Minibinder variants against small ribosomal subunit protein bS6m

The target was small ribosomal subunit protein bS6m from Neognathae.

Target sequence: MPRYELALILKAMQRPETAAVLKRTVEALMERGAIVRNLENLGERALPYKISKHNHRHRRGGYFLVDLEGPPSIVSTMMDHLGRDIDIIRRAFIKYPVSKTEECSGIVPVNCEDKLIPKKK

Starting binder sequence: DIKIIYKLLESFKKYLINLFNENNLPPSEEFIKYINKVFDEIIFKYKKELKRAKKKGGHKKKKRKLLRKIDQKLFKVAIKIIRFVKRNQR

All structures and effects here came from prediction, and none was confirmed by experiment.

The first variant changed binder tyrosine 34 to tryptophan and lysine 86 to tryptophan, and computed binding went down. Trp34, on helix 2, reached target Leu116. On helix 3, Trp86 kept only a hydrogen bond where lysine had formed a salt bridge with target Glu40. The missing charge may have mattered, although the binder also shifted and lost packing elsewhere.

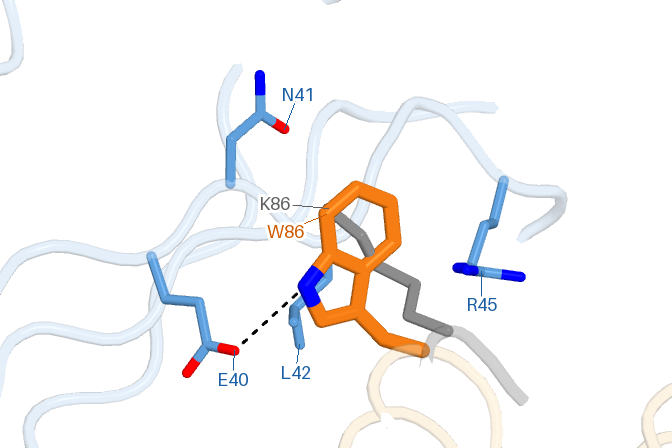
Lysine 86 to tryptophan near target Glu40, Asn41 and Leu42, with the old side chain gray, the new one orange and target residues blue. These views use one predicted model apiece and draw its polar contacts as dashes; only those that persist from model to model count as bonds in the text.

Changing phenylalanine 75 to isoleucine and lysine 80 to glutamine, both on helix 3, left computed binding about level. Phe75 had spread across the target's strands at Ala7 to Ile9 and Arg90 to Ala92, whereas isoleucine kept only Ile9 and Arg90. Gln80 merely grazed the target, but new binder packing around target Leu116 may have compensated. The starting sequence remained the working design.

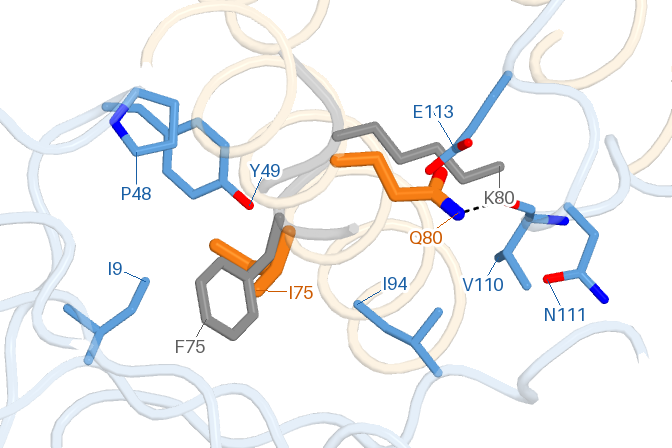
Phenylalanine 75 to isoleucine and lysine 80 to glutamine, with target Ile9, Ile94, Val110 and Glu113.

With phenylalanine 12 to glutamine and tyrosine 15 to arginine on helix 1, computed binding fell. Gln12 lost target Pro48. Arg15 gave up the tyrosine's hydrogen bonds to target Tyr63 and the Ala46 backbone, and brought a positive charge close to target Lys50. This largely nonpolar loop of the target probably suited rings better than flexible polar side chains.

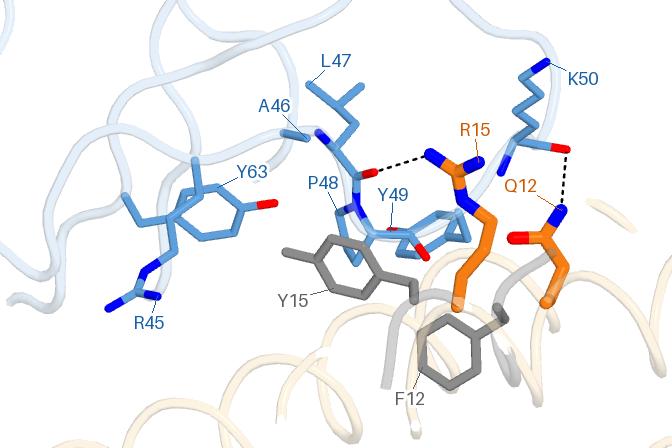
Phenylalanine 12 to glutamine and tyrosine 15 to arginine, with target Ala46, Pro48, Tyr49 and Lys50.

Tyrosine 15 to tryptophan, paired with phenylalanine 75 to leucine, made little difference to computed binding and was not kept. Trp15 lost the hydrogen bond to target Tyr63 but preserved the one to the Ala46 backbone, along with the loop packing. Leu75 covered much of the phenylalanine's patch, missing target Ala7 and Leu8.

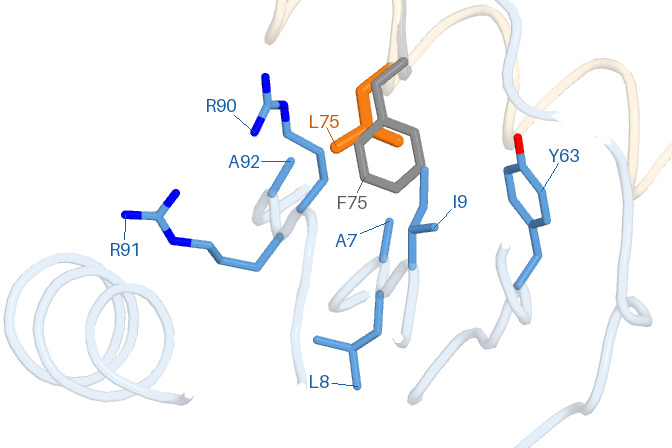
Phenylalanine 75 to leucine, with target Ala7, Leu8, Ile9 and Arg90 to Ala92.

Computed binding went up when tyrosine 15 to tryptophan was combined with lysine 80 to tyrosine. Trp15 bonded to the target's Ala46 backbone and rested on Pro48, while Tyr80, like the lysine, had no lasting contact. The binder shifted, bringing its Phe75 against target Tyr63, but the substituted residues' own contacts did not explain the gain. This variant became the working design.

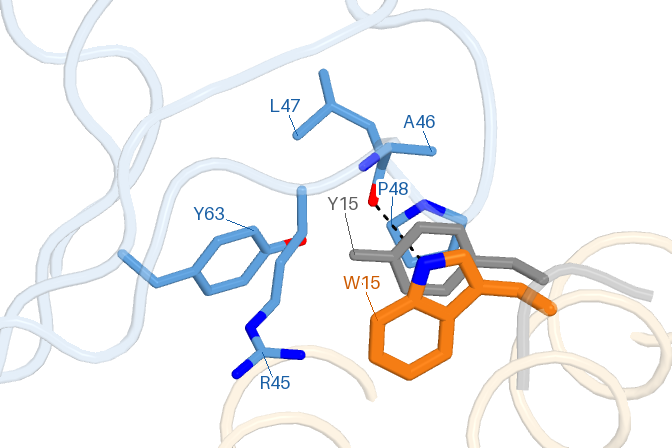
Tyrosine 15 to tryptophan, with target Arg45 to Pro48 and Tyr63.

Leucine 19 to valine with isoleucine 79 to alanine raised computed binding. Position 19, on helix 1, only brushed target Arg45 before and after. Ile79 had pressed on target Ala7, whereas alanine sat lightly over Ala7, Leu42, Tyr63 and Leu65. The smaller side chains may have let the helices settle differently: binder Trp15 now packed on target Arg45, binder Glu22 formed a salt bridge with that arginine, and binder Tyr80 hydrogen-bonded to target Glu5. Both substitutions joined the working design.

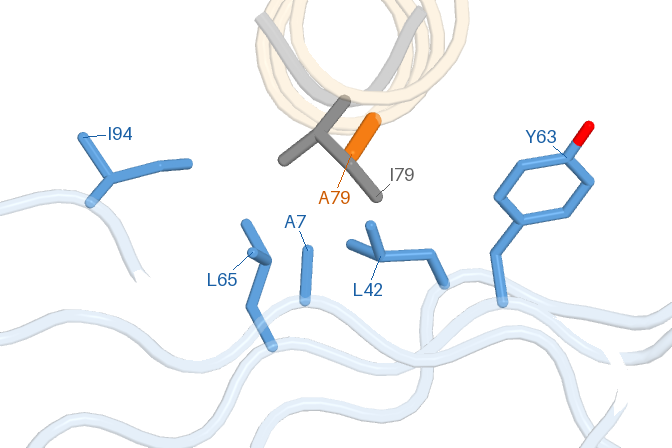
Isoleucine 79 to alanine, with target Ala7, Leu42, Tyr63 and Leu65.

Leucine 8 to methionine and lysine 73 to methionine left computed binding essentially unchanged. Met8, on helix 1, lay against target Tyr49 as leucine had, a similar nonpolar contact. Met73 lost the lysine's packing on target Ile107, while the binder picked up contacts with target Leu116 and Pro118. Neither substitution was carried forward.

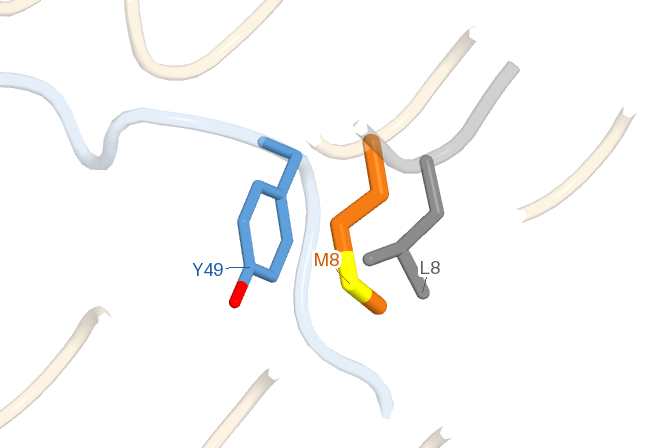
Leucine 8 to methionine beside target Tyr49.

Arginine 68 to glutamate plus aspartate 71 to glutamate, on helix 3, lowered computed binding. Glu68 removed a like-charge pairing with target Arg91 but made no steady contact of its own. Glu71 kept the salt bridge to target Arg90 yet lost the hydrogen bond to target Tyr49, suggesting that the shorter aspartate was better placed to serve both.

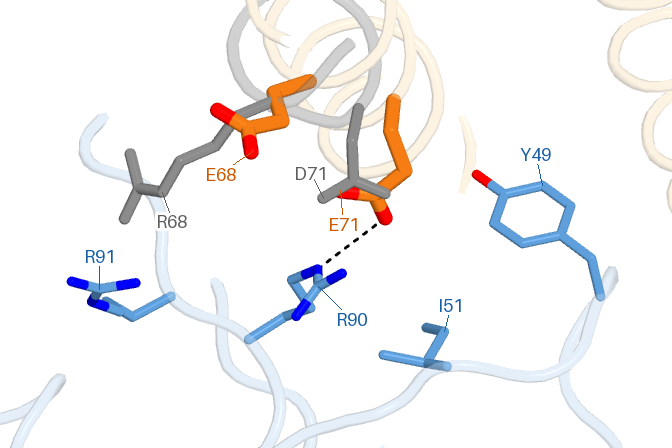
Arginine 68 to glutamate and aspartate 71 to glutamate, with target Tyr49, Arg90 and Arg91.

After phenylalanine 12 to methionine and arginine 83 to histidine, computed binding dropped sharply. Met12 still touched target Pro48 and added Tyr49. On helix 3, Arg83 had formed a salt bridge with target Glu5 and stretched across Glu40 and Leu42. The shorter, mostly neutral histidine hydrogen-bonded to Glu5 and missed the other two, a plausible source of the decline.

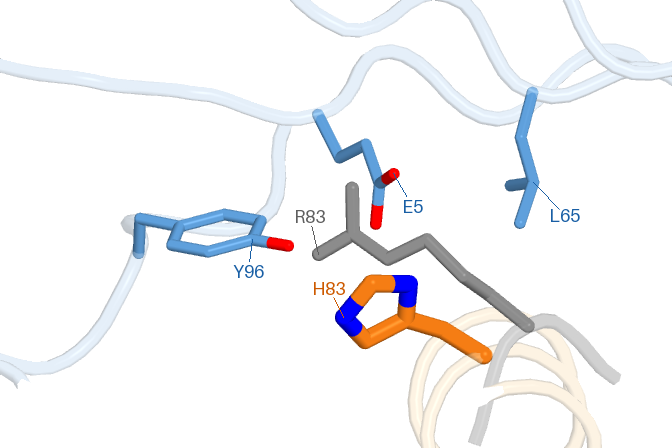
Arginine 83 to histidine near target Glu5, Leu65 and Tyr96, with the old binder laid onto the new pose.

Phenylalanine 31 to methionine together with phenylalanine 75 to alanine sent computed binding far down. Met31, on helix 2, lost the ring's contact with target Leu116. Alanine was too small to reach the broad strand surface that Phe75 had covered. Two nonpolar contact sites vanished at once, so their shares of the loss could not be separated.

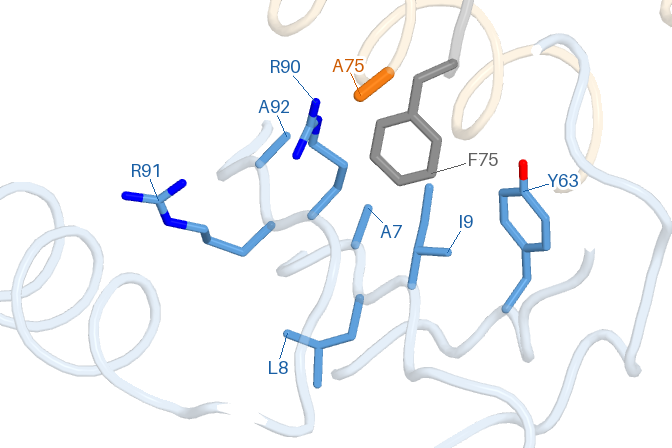
Phenylalanine 75 to alanine, with target Ala7 to Ile9, Tyr63 and Arg90 to Ala92.

A large fall in computed binding followed aspartate 71 to glutamate and phenylalanine 84 to valine. Glu71 again lacked the hydrogen bond to target Tyr49. Near the end of helix 3, Phe84 had rested on target Leu116 and Ile117, and the smaller valine exchanged Leu116 for Glu113, probably a poorer partner for a hydrocarbon. Binder Tyr80 also lost its hold on target Glu5 and Ile94.

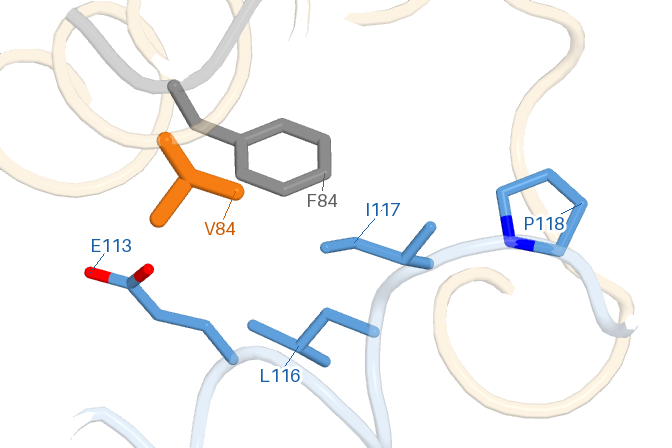
Phenylalanine 84 to valine, with target Glu113, Leu116 and Ile117.

Phenylalanine 31 to methionine with lysine 37 to arginine also reduced computed binding greatly. Neither residue at position 37, on helix 2, held any target contact. Met31 again failed to reach target Leu116, and the shifted binder lost hydrogen bonds to target Glu5 and the Arg91 backbone. Loss of the ring seemed the likelier cause, though it was not tested alone.

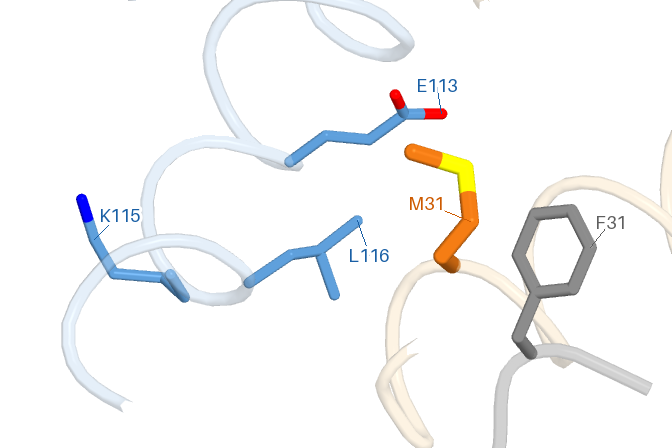
Phenylalanine 31 to methionine, with target Glu113, Lys115 and Leu116.

Computed binding went down with valine 19 to alanine and tyrosine 34 to phenylalanine. Ala19 skimmed target Arg45 just as valine had. Phe34 lost the tyrosine's packing on target Lys115, hinting that the hydroxyl helped the ring sit beside that charged residue.

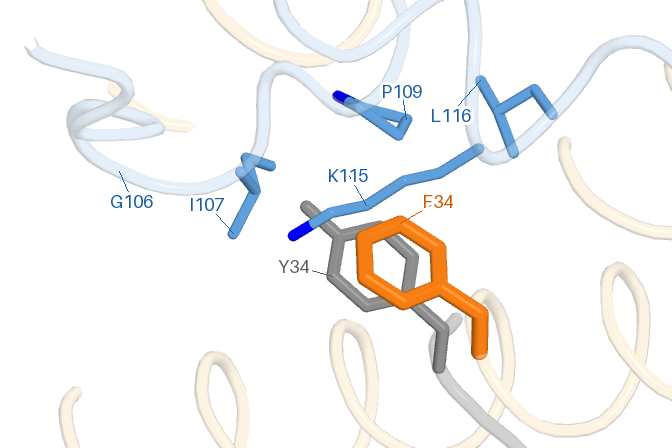
Tyrosine 34 to phenylalanine, with target Ile107, Pro109, Lys115 and Leu116.

Proline 26 to lysine and isoleucine 82 to leucine weakened computed binding. Lys26, in the loop after helix 1, gave up a faint contact with target Pro118. Leu82, on helix 3, met the same target residues as isoleucine: Leu42, Arg45 and Tyr63. The contacts explained little, and a more flexible loop or a subtly different fit may have contributed.

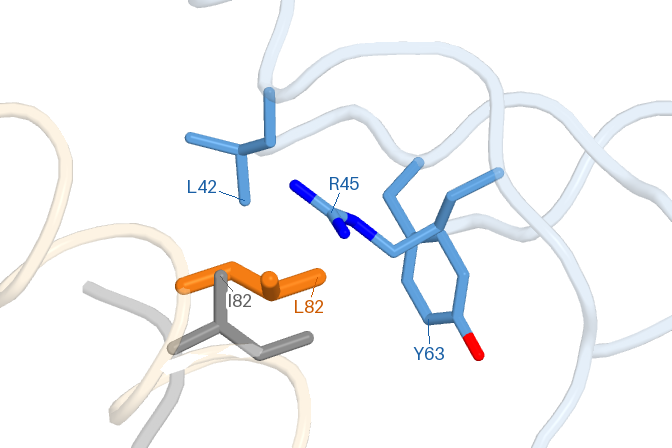
Isoleucine 82 to leucine, with target Leu42, Arg45 and Tyr63.

Serine 11 to leucine with alanine 79 to valine brought computed binding down. Leu11, on helix 1, stayed at the fringe of target Pro48 and Tyr49. Val79 packed more firmly on target Ala7 and Leu65, but binder Lys76 lost target Ile94 and binder Tyr80 lost its bond to target Glu5. As with the earlier isoleucine, a branched side chain may have hindered its neighbors' approach.

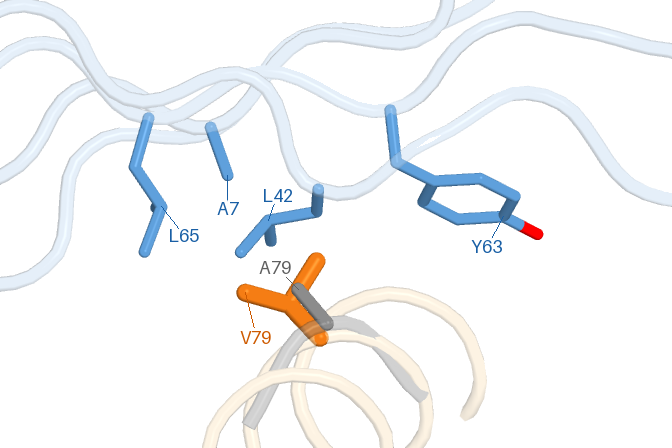
Alanine 79 to valine, with target Ala7, Leu42, Tyr63 and Leu65.

On changing aspartate 71 to isoleucine and valine 77 to leucine, computed binding fell steeply. Isoleucine could supply neither the hydrogen bond to target Tyr49 nor the salt bridge to target Arg90, which likely accounted for much of the loss. Leu77, also on helix 3, moved its contact from target Ile107 to Pro109.

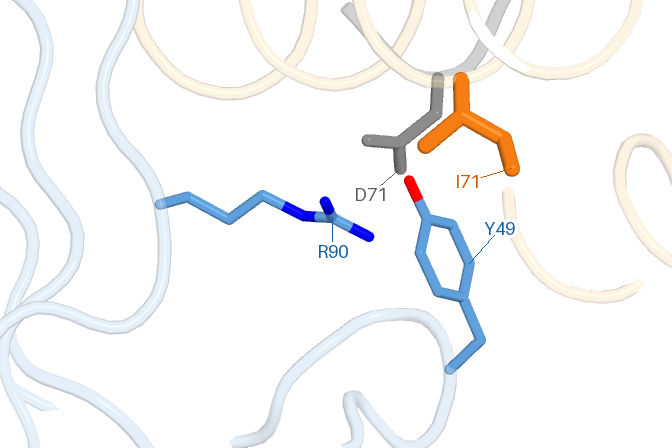
Aspartate 71 to isoleucine, with target Tyr49 and Arg90.

Phenylalanine 20 to glutamate and phenylalanine 75 to methionine cut computed binding heavily. Glu20, on helix 1, lost a slight contact with target Leu116, and Met75 retained only target Ile9 and Arg90. Isoleucine had kept those same two in the starting background without a net penalty, so reduced packing alone was an incomplete explanation. Putting a charge in place of Phe20 may also have hurt.

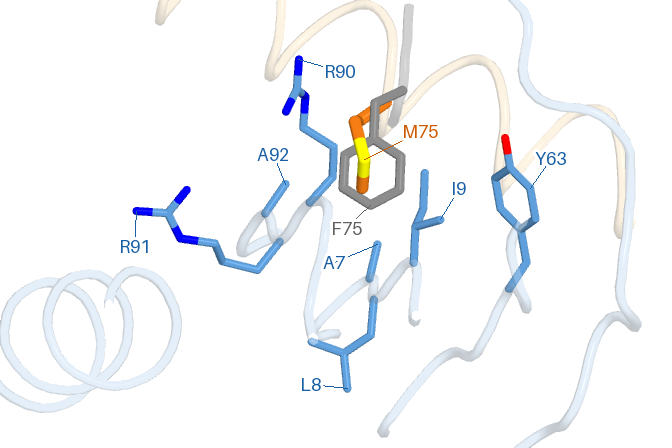
Phenylalanine 75 to methionine, with target Ala7 to Ile9, Tyr63 and Arg90 to Ala92.

The best design overall carried tyrosine 15 to tryptophan, leucine 19 to valine, isoleucine 79 to alanine and lysine 80 to tyrosine. Its computed binding was far above that of the start, and its interface was predicted with confidence.

Final binder sequence: DIKIIYKLLESFKKWLINVFNENNLPPSEEFIKYINKVFDEIIFKYKKELKRAKKKGGHKKKKRKLLRKIDQKLFKVAAYIIRFVKRNQR

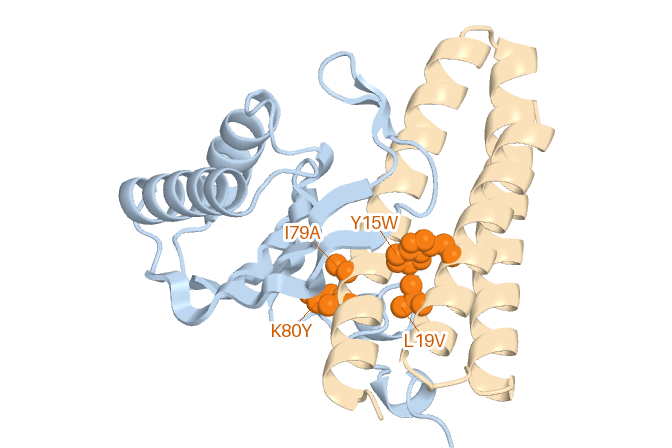
The final complex, with the target pale blue, the binder pale orange and side chains differing from the start as orange spheres.

Within the limits of paired substitutions, the predictions favored a binder whose helix 3 laid a large hydrophobic side chain, Phe75, across the target's strands, with a small Ala79 beside Tyr80 and Ile82. Polar anchors flanked this patch: a short acidic Asp71 for target Tyr49 and Arg90, and a long basic Arg83 for target Glu5. On helix 1, aromatic Phe12 and Trp15 suited the target's Pro48 loop, with Val19 nearby and Glu22 pairing with target Arg45. Binder Phe31, Tyr34 and Phe84 supplied rings for the target's Lys115 to Ile117 stretch. The predictions argued against losing those rings, lengthening or neutralizing Asp71, shortening Arg83, enlarging Ala79, or placing a positive charge near target Lys50.